The binder studied here, a nanobody, covers a stretch of aminoglycoside N(6')-acetyltransferase type 1 where helices, strands and loops meet. This surface mixes hydrophobic patches with acidic and basic side chains and exposed backbone. All structures and outcomes below are computed, and no effect on binding has been checked by experiment.

Target sequence: MQIRATADGHDRDWLALRRAFIPELNSREHAAILRQFMAESAGFQAFVAHADDGQAMGFAEVSVRTDYVNGCEFRPALYLEGIYVDPGQRGRGVARALCEAAEGWGLEQGCREFASDVHQNDAGSLAAHAALGFEETERVVFFRRPIRQRQGA

Starting nanobody: DVQLVESGGGLVQPGGSLRLSCAYSGSIYRIVSMDWYRQAPGKERELVAGIFLRGIDGADSTNYADSVKGRFTISRDSAKNTVYLQMNSLKPEDTAVYYCNAETRFRGRYKSYWGQGTQVTVSS

Computed backbone of the complex, before any changes:
């Protein structure tokens, strides 16, 4: 298994894996989203896993966060934006290998922590993060109130 | 932004079945969960069933309130951008307005979107 870094939003294997991950979008739509995402990020990197025969197995997308990240003590932090492993490739350590490659890149970017987030009710994603060695740090509740418009004053 | 349109509500006898549909559109690539909630008169809105998308293996993950487990089934057709709630063995206590909810995620930030609701009435 080989892990390959890419930031080419037209990368064939990366786009094919993204279509499996988010089938609602076609390749052109995925490429446009990736291009915008990379242009807006202070640091972004994707990693694609390939079998020894060259078959694409999965990908991870990470960013460098220089702002506050919940549960982190240091800046910058490496942030897991998305991860996908083709169902036929499960149980082969693909997700772990992708995270290890991302950590290596994150270290080069000055990161000391690798962060992610999961909806608290998503038991599958919670279990997957634990299996990848992430530790739960905190659970958060968000509040809002509308600001009253100045029309009738 | 995400738009949600529910359909399939109505009047049904106890023991009957209904299928609710929720069509989703807009910025659908950020959606990470789709849920059905219900609210009976004078009660708080409660989660009925949920589906988490974009799992590592591409498989959806489902969950259910204890009161509907075994009777209701949530499913998704990504080709039609639609989530379904199949409701079997309906009881008078299932009477409520049912709401579709979608949650989006971007860089650790979550936002919730709601449909207008569809009435389900279980009565003889």

Residues are numbered sequentially along each chain, with no antibody numbering scheme. Substitutions are always in the binder, and each mutant is compared with the parent sequence, meaning the best design so far.

## Mutant 1: position 56

Under I to T at position 56, binding is predicted to be worse. In the parent sequence, this CDR2 isoleucine packs against the target's I83 and V85 and forms a backbone-to-backbone hydrogen bond with V85. Threonine gives these up for hydrogen bonds to the target's S125 and H129 and contact with A128. The new polar contacts apparently cannot replace a hydrophobic fit against the strand, so isoleucine stays.

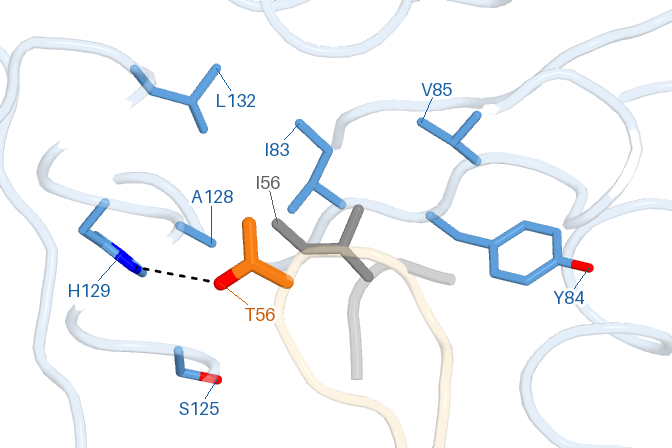
I to T at position 56 near I83, V85, S125 and H129, with the old side chain gray, the new one orange and target residues blue. These views use one predicted model apiece and draw its polar contacts as dashes; the text counts only contacts that most of the models share.

## Mutant 2: position 107

When it comes to R to T at position 107, predicted binding stays about where it was. The CDR3 arginine forms a salt bridge with the target's E81, but also lies against the like-charged R65. Threonine hydrogen-bonds to both. Losing an attraction and a repulsion together may roughly cancel out, and the parent sequence is kept.

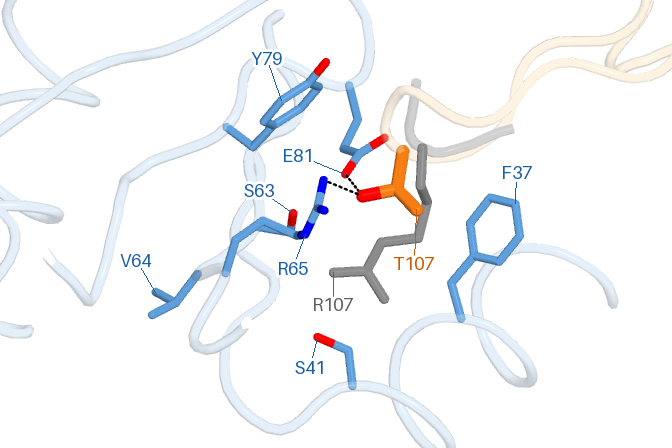
R to T at position 107, with the target's S63, R65 and E81.

## Mutant 3: position 56

The mutant with I to F at position 56 is predicted to show weaker binding than the parent sequence. Phenylalanine keeps the backbone bond to the target's V85 and the packing on I83, but trades packing on V85 for A128, H129 and L132. Hydrophobicity alone is evidently not enough. Taken with the threonine result, this suggests that isoleucine's shape suits the site, and it is retained.

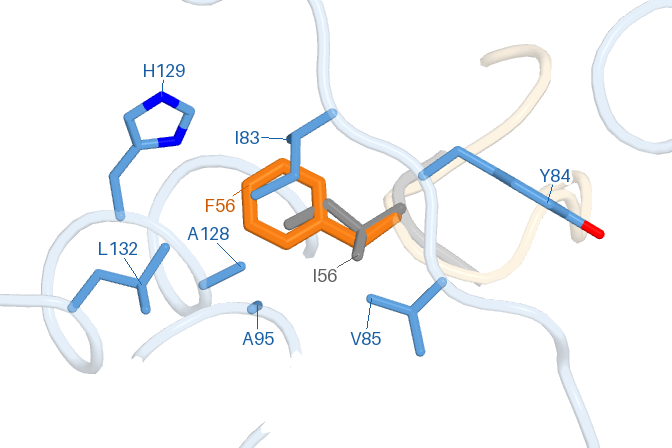
I to F at position 56, with the target's I83, V85, A128, H129 and L132.

## Mutant 4: positions 54, 57 and 58

With R to H at position 54, D to I at position 57 and G to M at position 58, the modelled interaction suffers badly. The binder's R54 packs on the target's F21 and I22 and pairs with E24, while its D57 pairs with R90. Both salt bridges vanish: histidine turns to the target's D122 and S125, isoleucine rests on A128, and methionine only grazes R90.

The whole binder shifts, gaining some contacts elsewhere but losing the backbone bond from its I56. CDR2 probably helps set the pose, though no single substitution can be blamed. None is kept.

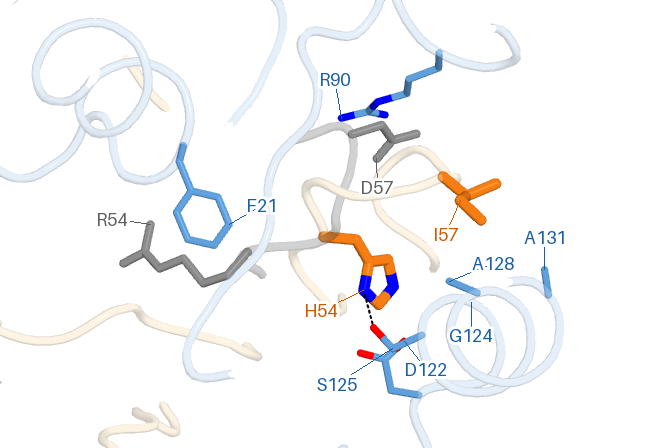
R to H at position 54 and D to I at position 57, with the target's F21, R90, D122, S125 and A128.

## Mutant 5: position 107

Computed against the parent sequence, R to V at position 107 is negative for binding. Valine hardly reaches the target's R65 and E81. The binder's R105 picks up a salt bridge to E81, but also comes close to R65. Valine is about the size of the tolerated threonine and lacks its hydroxyl, which suggests that this site rewards hydrogen bonding. Arginine remains.

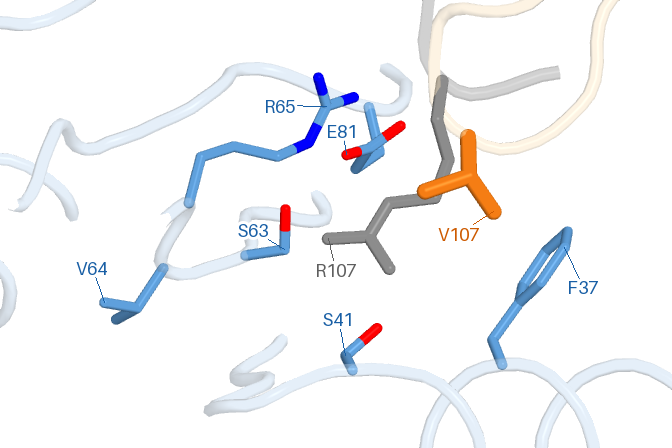
R to V at position 107, with the target's S63, R65 and E81.

## Mutant 6: position 108

Under G to K at position 108, predicted binding is far worse. This CDR3 glycine sits lightly beside the target's Y79 and D117. Lysine reaches the backbone of the target's Y68 and packs on V69, while the binder's R105 loses its bond to the E81 backbone and its Y110 stops packing on D117. A long side chain here seems to disturb its neighbours, so glycine stays.

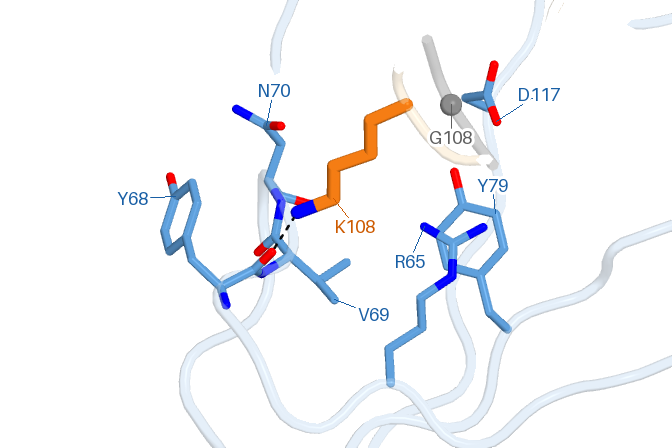
G to K at position 108, with the target's Y68, V69, Y79 and D117.

## Mutant 7: position 29

As for Y to D at position 29, predicted binding gets better. The CDR1 tyrosine packs on the target's L25 and I33. Aspartate keeps both contacts and adds I22, and elsewhere the binder's Y110 gains packing on H119. An acid is a surprising partner for hydrophobic residues, and no salt bridge explains the result. Its smaller size may let the loop settle better. This mutant becomes the parent sequence.

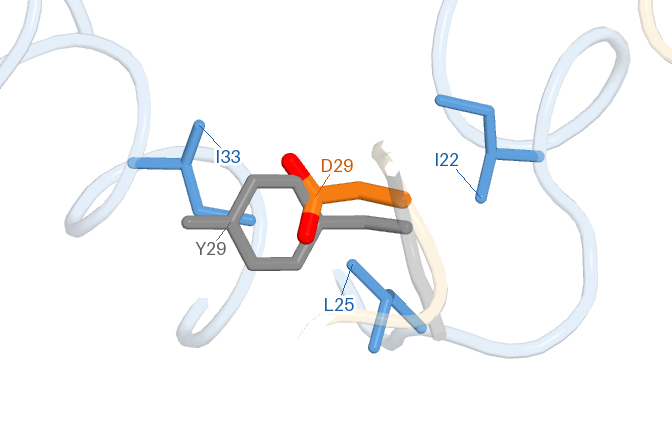
Y to D at position 29, with the target's I22, L25 and I33.

## Mutant 8: positions 29, 105 and 110

The mutant with D to T at position 29, R to K at position 105 and Y to L at position 110 is predicted to show far weaker binding. No reliable pose emerges, so only the old contacts can be described. Besides the CDR1 packing, these include hydrogen bonds from the binder's R105 to the backbone of the target's L80 and E81, and its salt bridge to D117. The binder's Y110 bonds to D117 and H119.

Lysine keeps the charge but offers fewer hydrogen-bonding options than arginine, and leucine's side chain offers none. Either could matter, and all three substitutions are dropped.

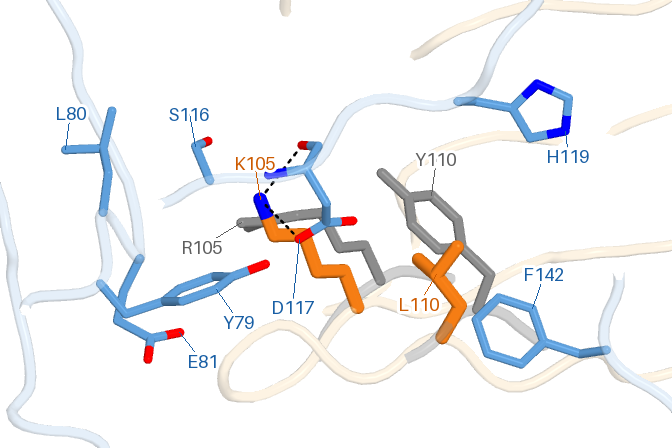
R to K at position 105 and Y to L at position 110, with the target's L80, E81, D117 and H119.

## Mutant 9: positions 56, 57 and 58

With I to T at position 56, D to S at position 57 and G to I at position 58, the predicted interaction suffers greatly. Threonine again leaves the target's I83 and V85. Serine makes a backbone hydrogen bond to the target's R90 in place of the salt bridge, and the new isoleucine packs on A128. Contacts with the target's I22, E24 and S41 also go. Weakening two neighbouring CDR2 attachments plausibly loosens the wider interface. The parent sequence stands.

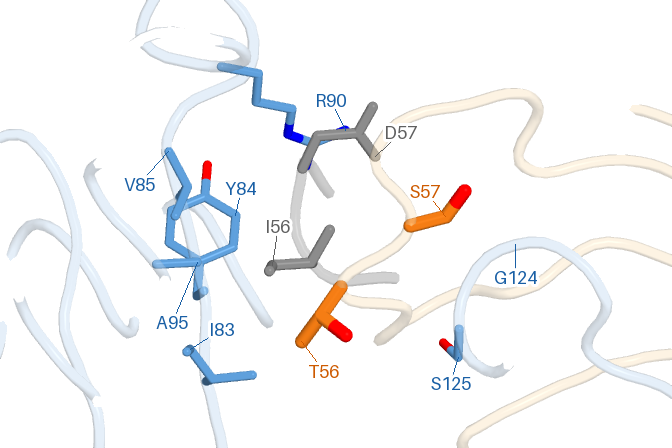
I to T at position 56 and D to S at position 57, with the target's I83, V85, R90 and S125.

## Mutant 10: position 30

Set against the parent sequence, R to G at position 30 is computed to be negative for binding. Neither residue holds a lasting contact with the target. Yet the binder's D29 loses its packing on I22 and L25, and framework N81 loses contact with the target's E24. The effect looks indirect, perhaps because glycine makes CDR1 more flexible here. Arginine is kept.

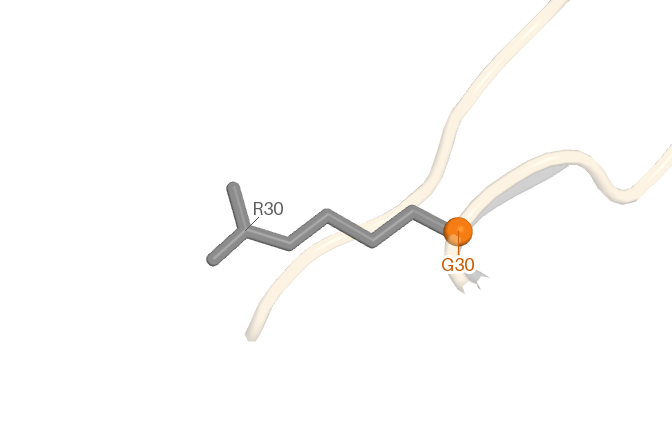
R to G at position 30, with no target residue near enough to be drawn.

## Mutant 11: positions 29, 107 and 110

Under D to G at position 29, R to E at position 107 and Y to K at position 110, binding is predicted to be better. Glutamate hydrogen-bonds to the target's S41 and S63 and packs on R65, removing the clash of positive charges, though it now lies near the acidic E81. Glycine only brushes the target's I22, L25 and I33, and lysine gives up tyrosine's bonds to D117 and H119.

Elsewhere, the binder's R30 now packs on F37 and forms a salt bridge with E40, and its R105 adds one with E81, while its E103 loses a bond to H119. The gains seem to outweigh the losses, but the credit cannot be divided. All three substitutions enter the parent sequence.

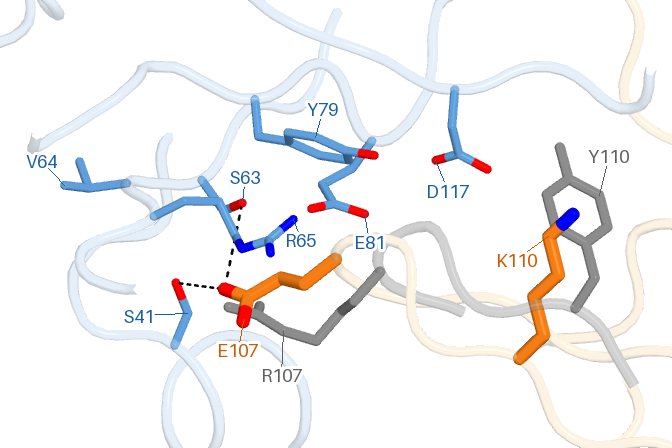
R to E at position 107 and Y to K at position 110, with the target's S41, S63, R65, E81 and D117.

## Mutant 12: position 105

When it comes to R to F at position 105, predicted binding gets much worse, and the mutant has no dependable pose. Arginine pairs with the target's E81 and D117 and donates hydrogen bonds to the backbone of L80 and E81. Phenylalanine can do neither job. As a lone substitution, this is good evidence that the acidic site favors a positive hydrogen-bond donor. Arginine stays.

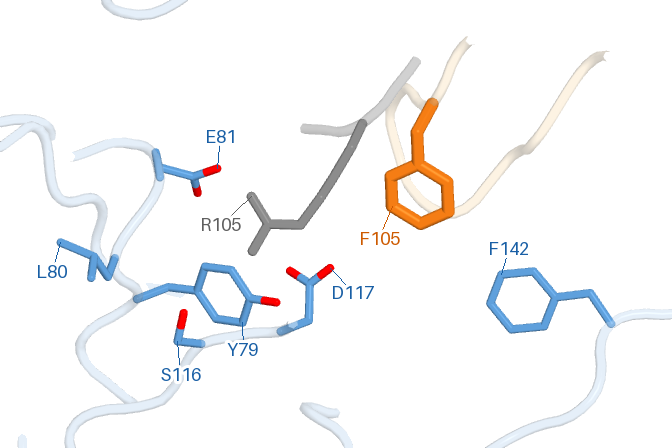
R to F at position 105, with the target's L80, E81 and D117.

## Mutant 13: positions 29, 30 and 107

The mutant with G to Y at position 29, R to G at position 30 and E to L at position 107 is expected to show weaker binding. Tyrosine packs only on the target's I33, and glycine forfeits arginine's contacts with I33, Q36, F37 and E40. Leucine replaces glutamate's hydrogen bonds with packing on the target's F37, E40, S41 and E81.

The binder's F106 also loses contact with S41, F44 and E81, and a new salt bridge from its R109 to E40 apparently fails to compensate. The result agrees with the earlier single substitutions, and nothing is carried forward.

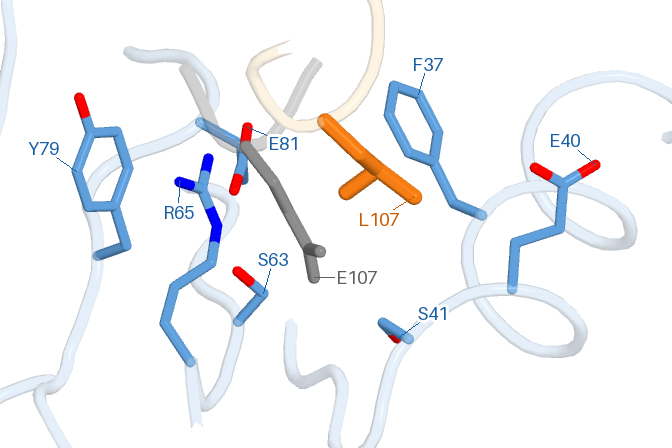
E to L at position 107, with the target's F37, E40, S41, R65 and E81.

## Mutant 14: positions 30, 54 and 55

With R to N at position 30, R to M at position 54 and G to E at position 55, the modelled interaction suffers severely, leaving no trustworthy pose. The two arginines supply salt bridges to the target's E40 and E24, which neutral replacements cannot form. Glutamate also adds bulk and charge where glycine lies beside the target's hydrophobic F21 and I83. Any of these could be responsible, and the parent sequence is unchanged.

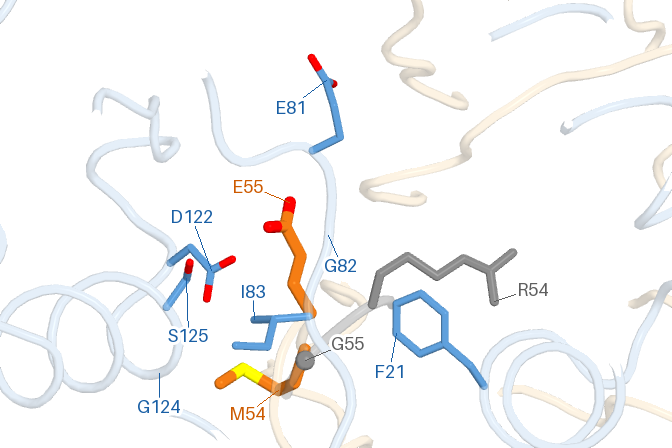
R to M at position 54 and G to E at position 55, laid onto the parent sequence's pose near the target's F21, I83 and D122.

## Mutant 15: positions 28, 52 and 108

Computed against the parent sequence, I to M at position 28, F to M at position 52 and G to A at position 108 are together strongly negative for binding. The binder's I28 packs on the target's E24 and L25, and its F52 on H119, N121 and D122. Flexible methionines may fit these spots less well, and even alanine may disturb the CDR3 loop. With no convincing pose, the cause stays open and the substitutions are discarded.

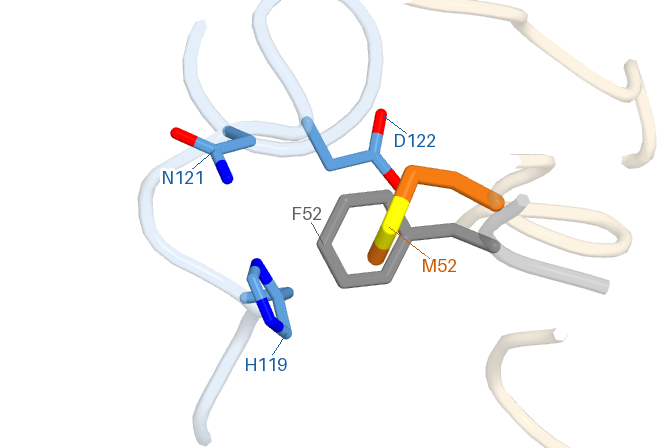
F to M at position 52, with the target's H119, N121 and D122.

## Mutant 16: position 29

Under G to K at position 29, binding is predicted to be far worse, and the binder cannot be placed reliably. Glycine sits lightly against the target's I22, L25 and I33. Lysine would bring a long, positive side chain to that patch, right beside the binder's R30. Since aspartate does well here, length or positive charge is a likelier problem than polarity itself. Glycine stays.

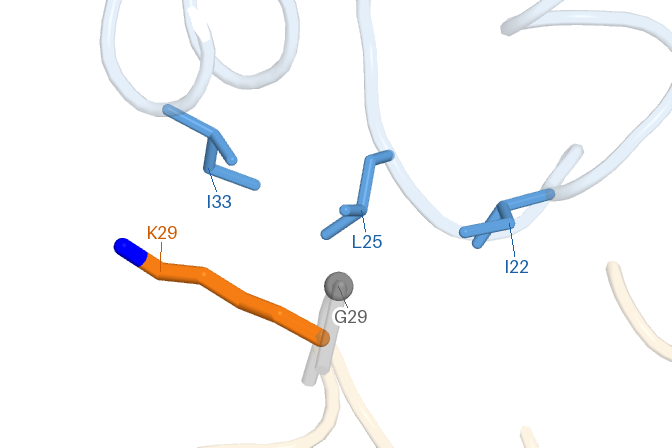
G to K at position 29, with the target's I22, L25 and I33.

## What this target wants from a binder

The best design overall is mutant 11, which has a confidently modelled interface and is predicted to bind better than the start. Its net substitutions are Y to G at position 29, R to E at position 107 and Y to K at position 110.

Final nanobody: DVQLVESGGGLVQPGGSLRLSCAYSGSIGRIVSMDWYRQAPGKERELVAGIFLRGIDGADSTNYADSVKGRFTISRDSAKNTVYLQMNSLKPEDTAVYYCNAETRFEGRKKSYWGQGTQVTVSS

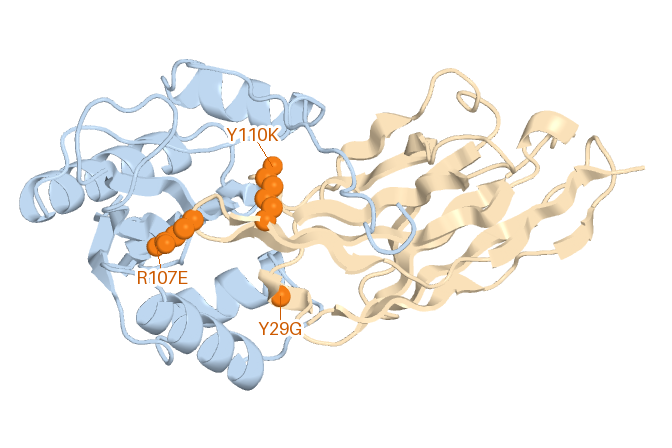
The final complex, with the target pale blue, the binder pale orange and side chains that differ from the start as orange spheres.

The predictions favor arginine at binder position 105, facing the target's E81 and D117, and isoleucine at 56, fitted against I83 and V85. At 107 they favor a polar side chain that can hydrogen-bond around the target's S41, S63 and R65. Position 29 does best with a small residue such as aspartate or glycine, next to an arginine at 30 that can reach the target's E40.

The binder's R54 and D57 form salt bridges with the target's E24 and R90, and its I28 and F52 supply packing, although these are only ever changed in groups. Its F106, against the target's F37 and F44, and its framework residues near E24 also contribute contacts but go untested.

The predictions argue against hydrophobic replacements at 105 or 107, threonine or phenylalanine at 56, glycine at 30, and lysine at 29 or 108. They also favor keeping the glycines at 55, 58 and 108, with the caution that only 108 is changed on its own.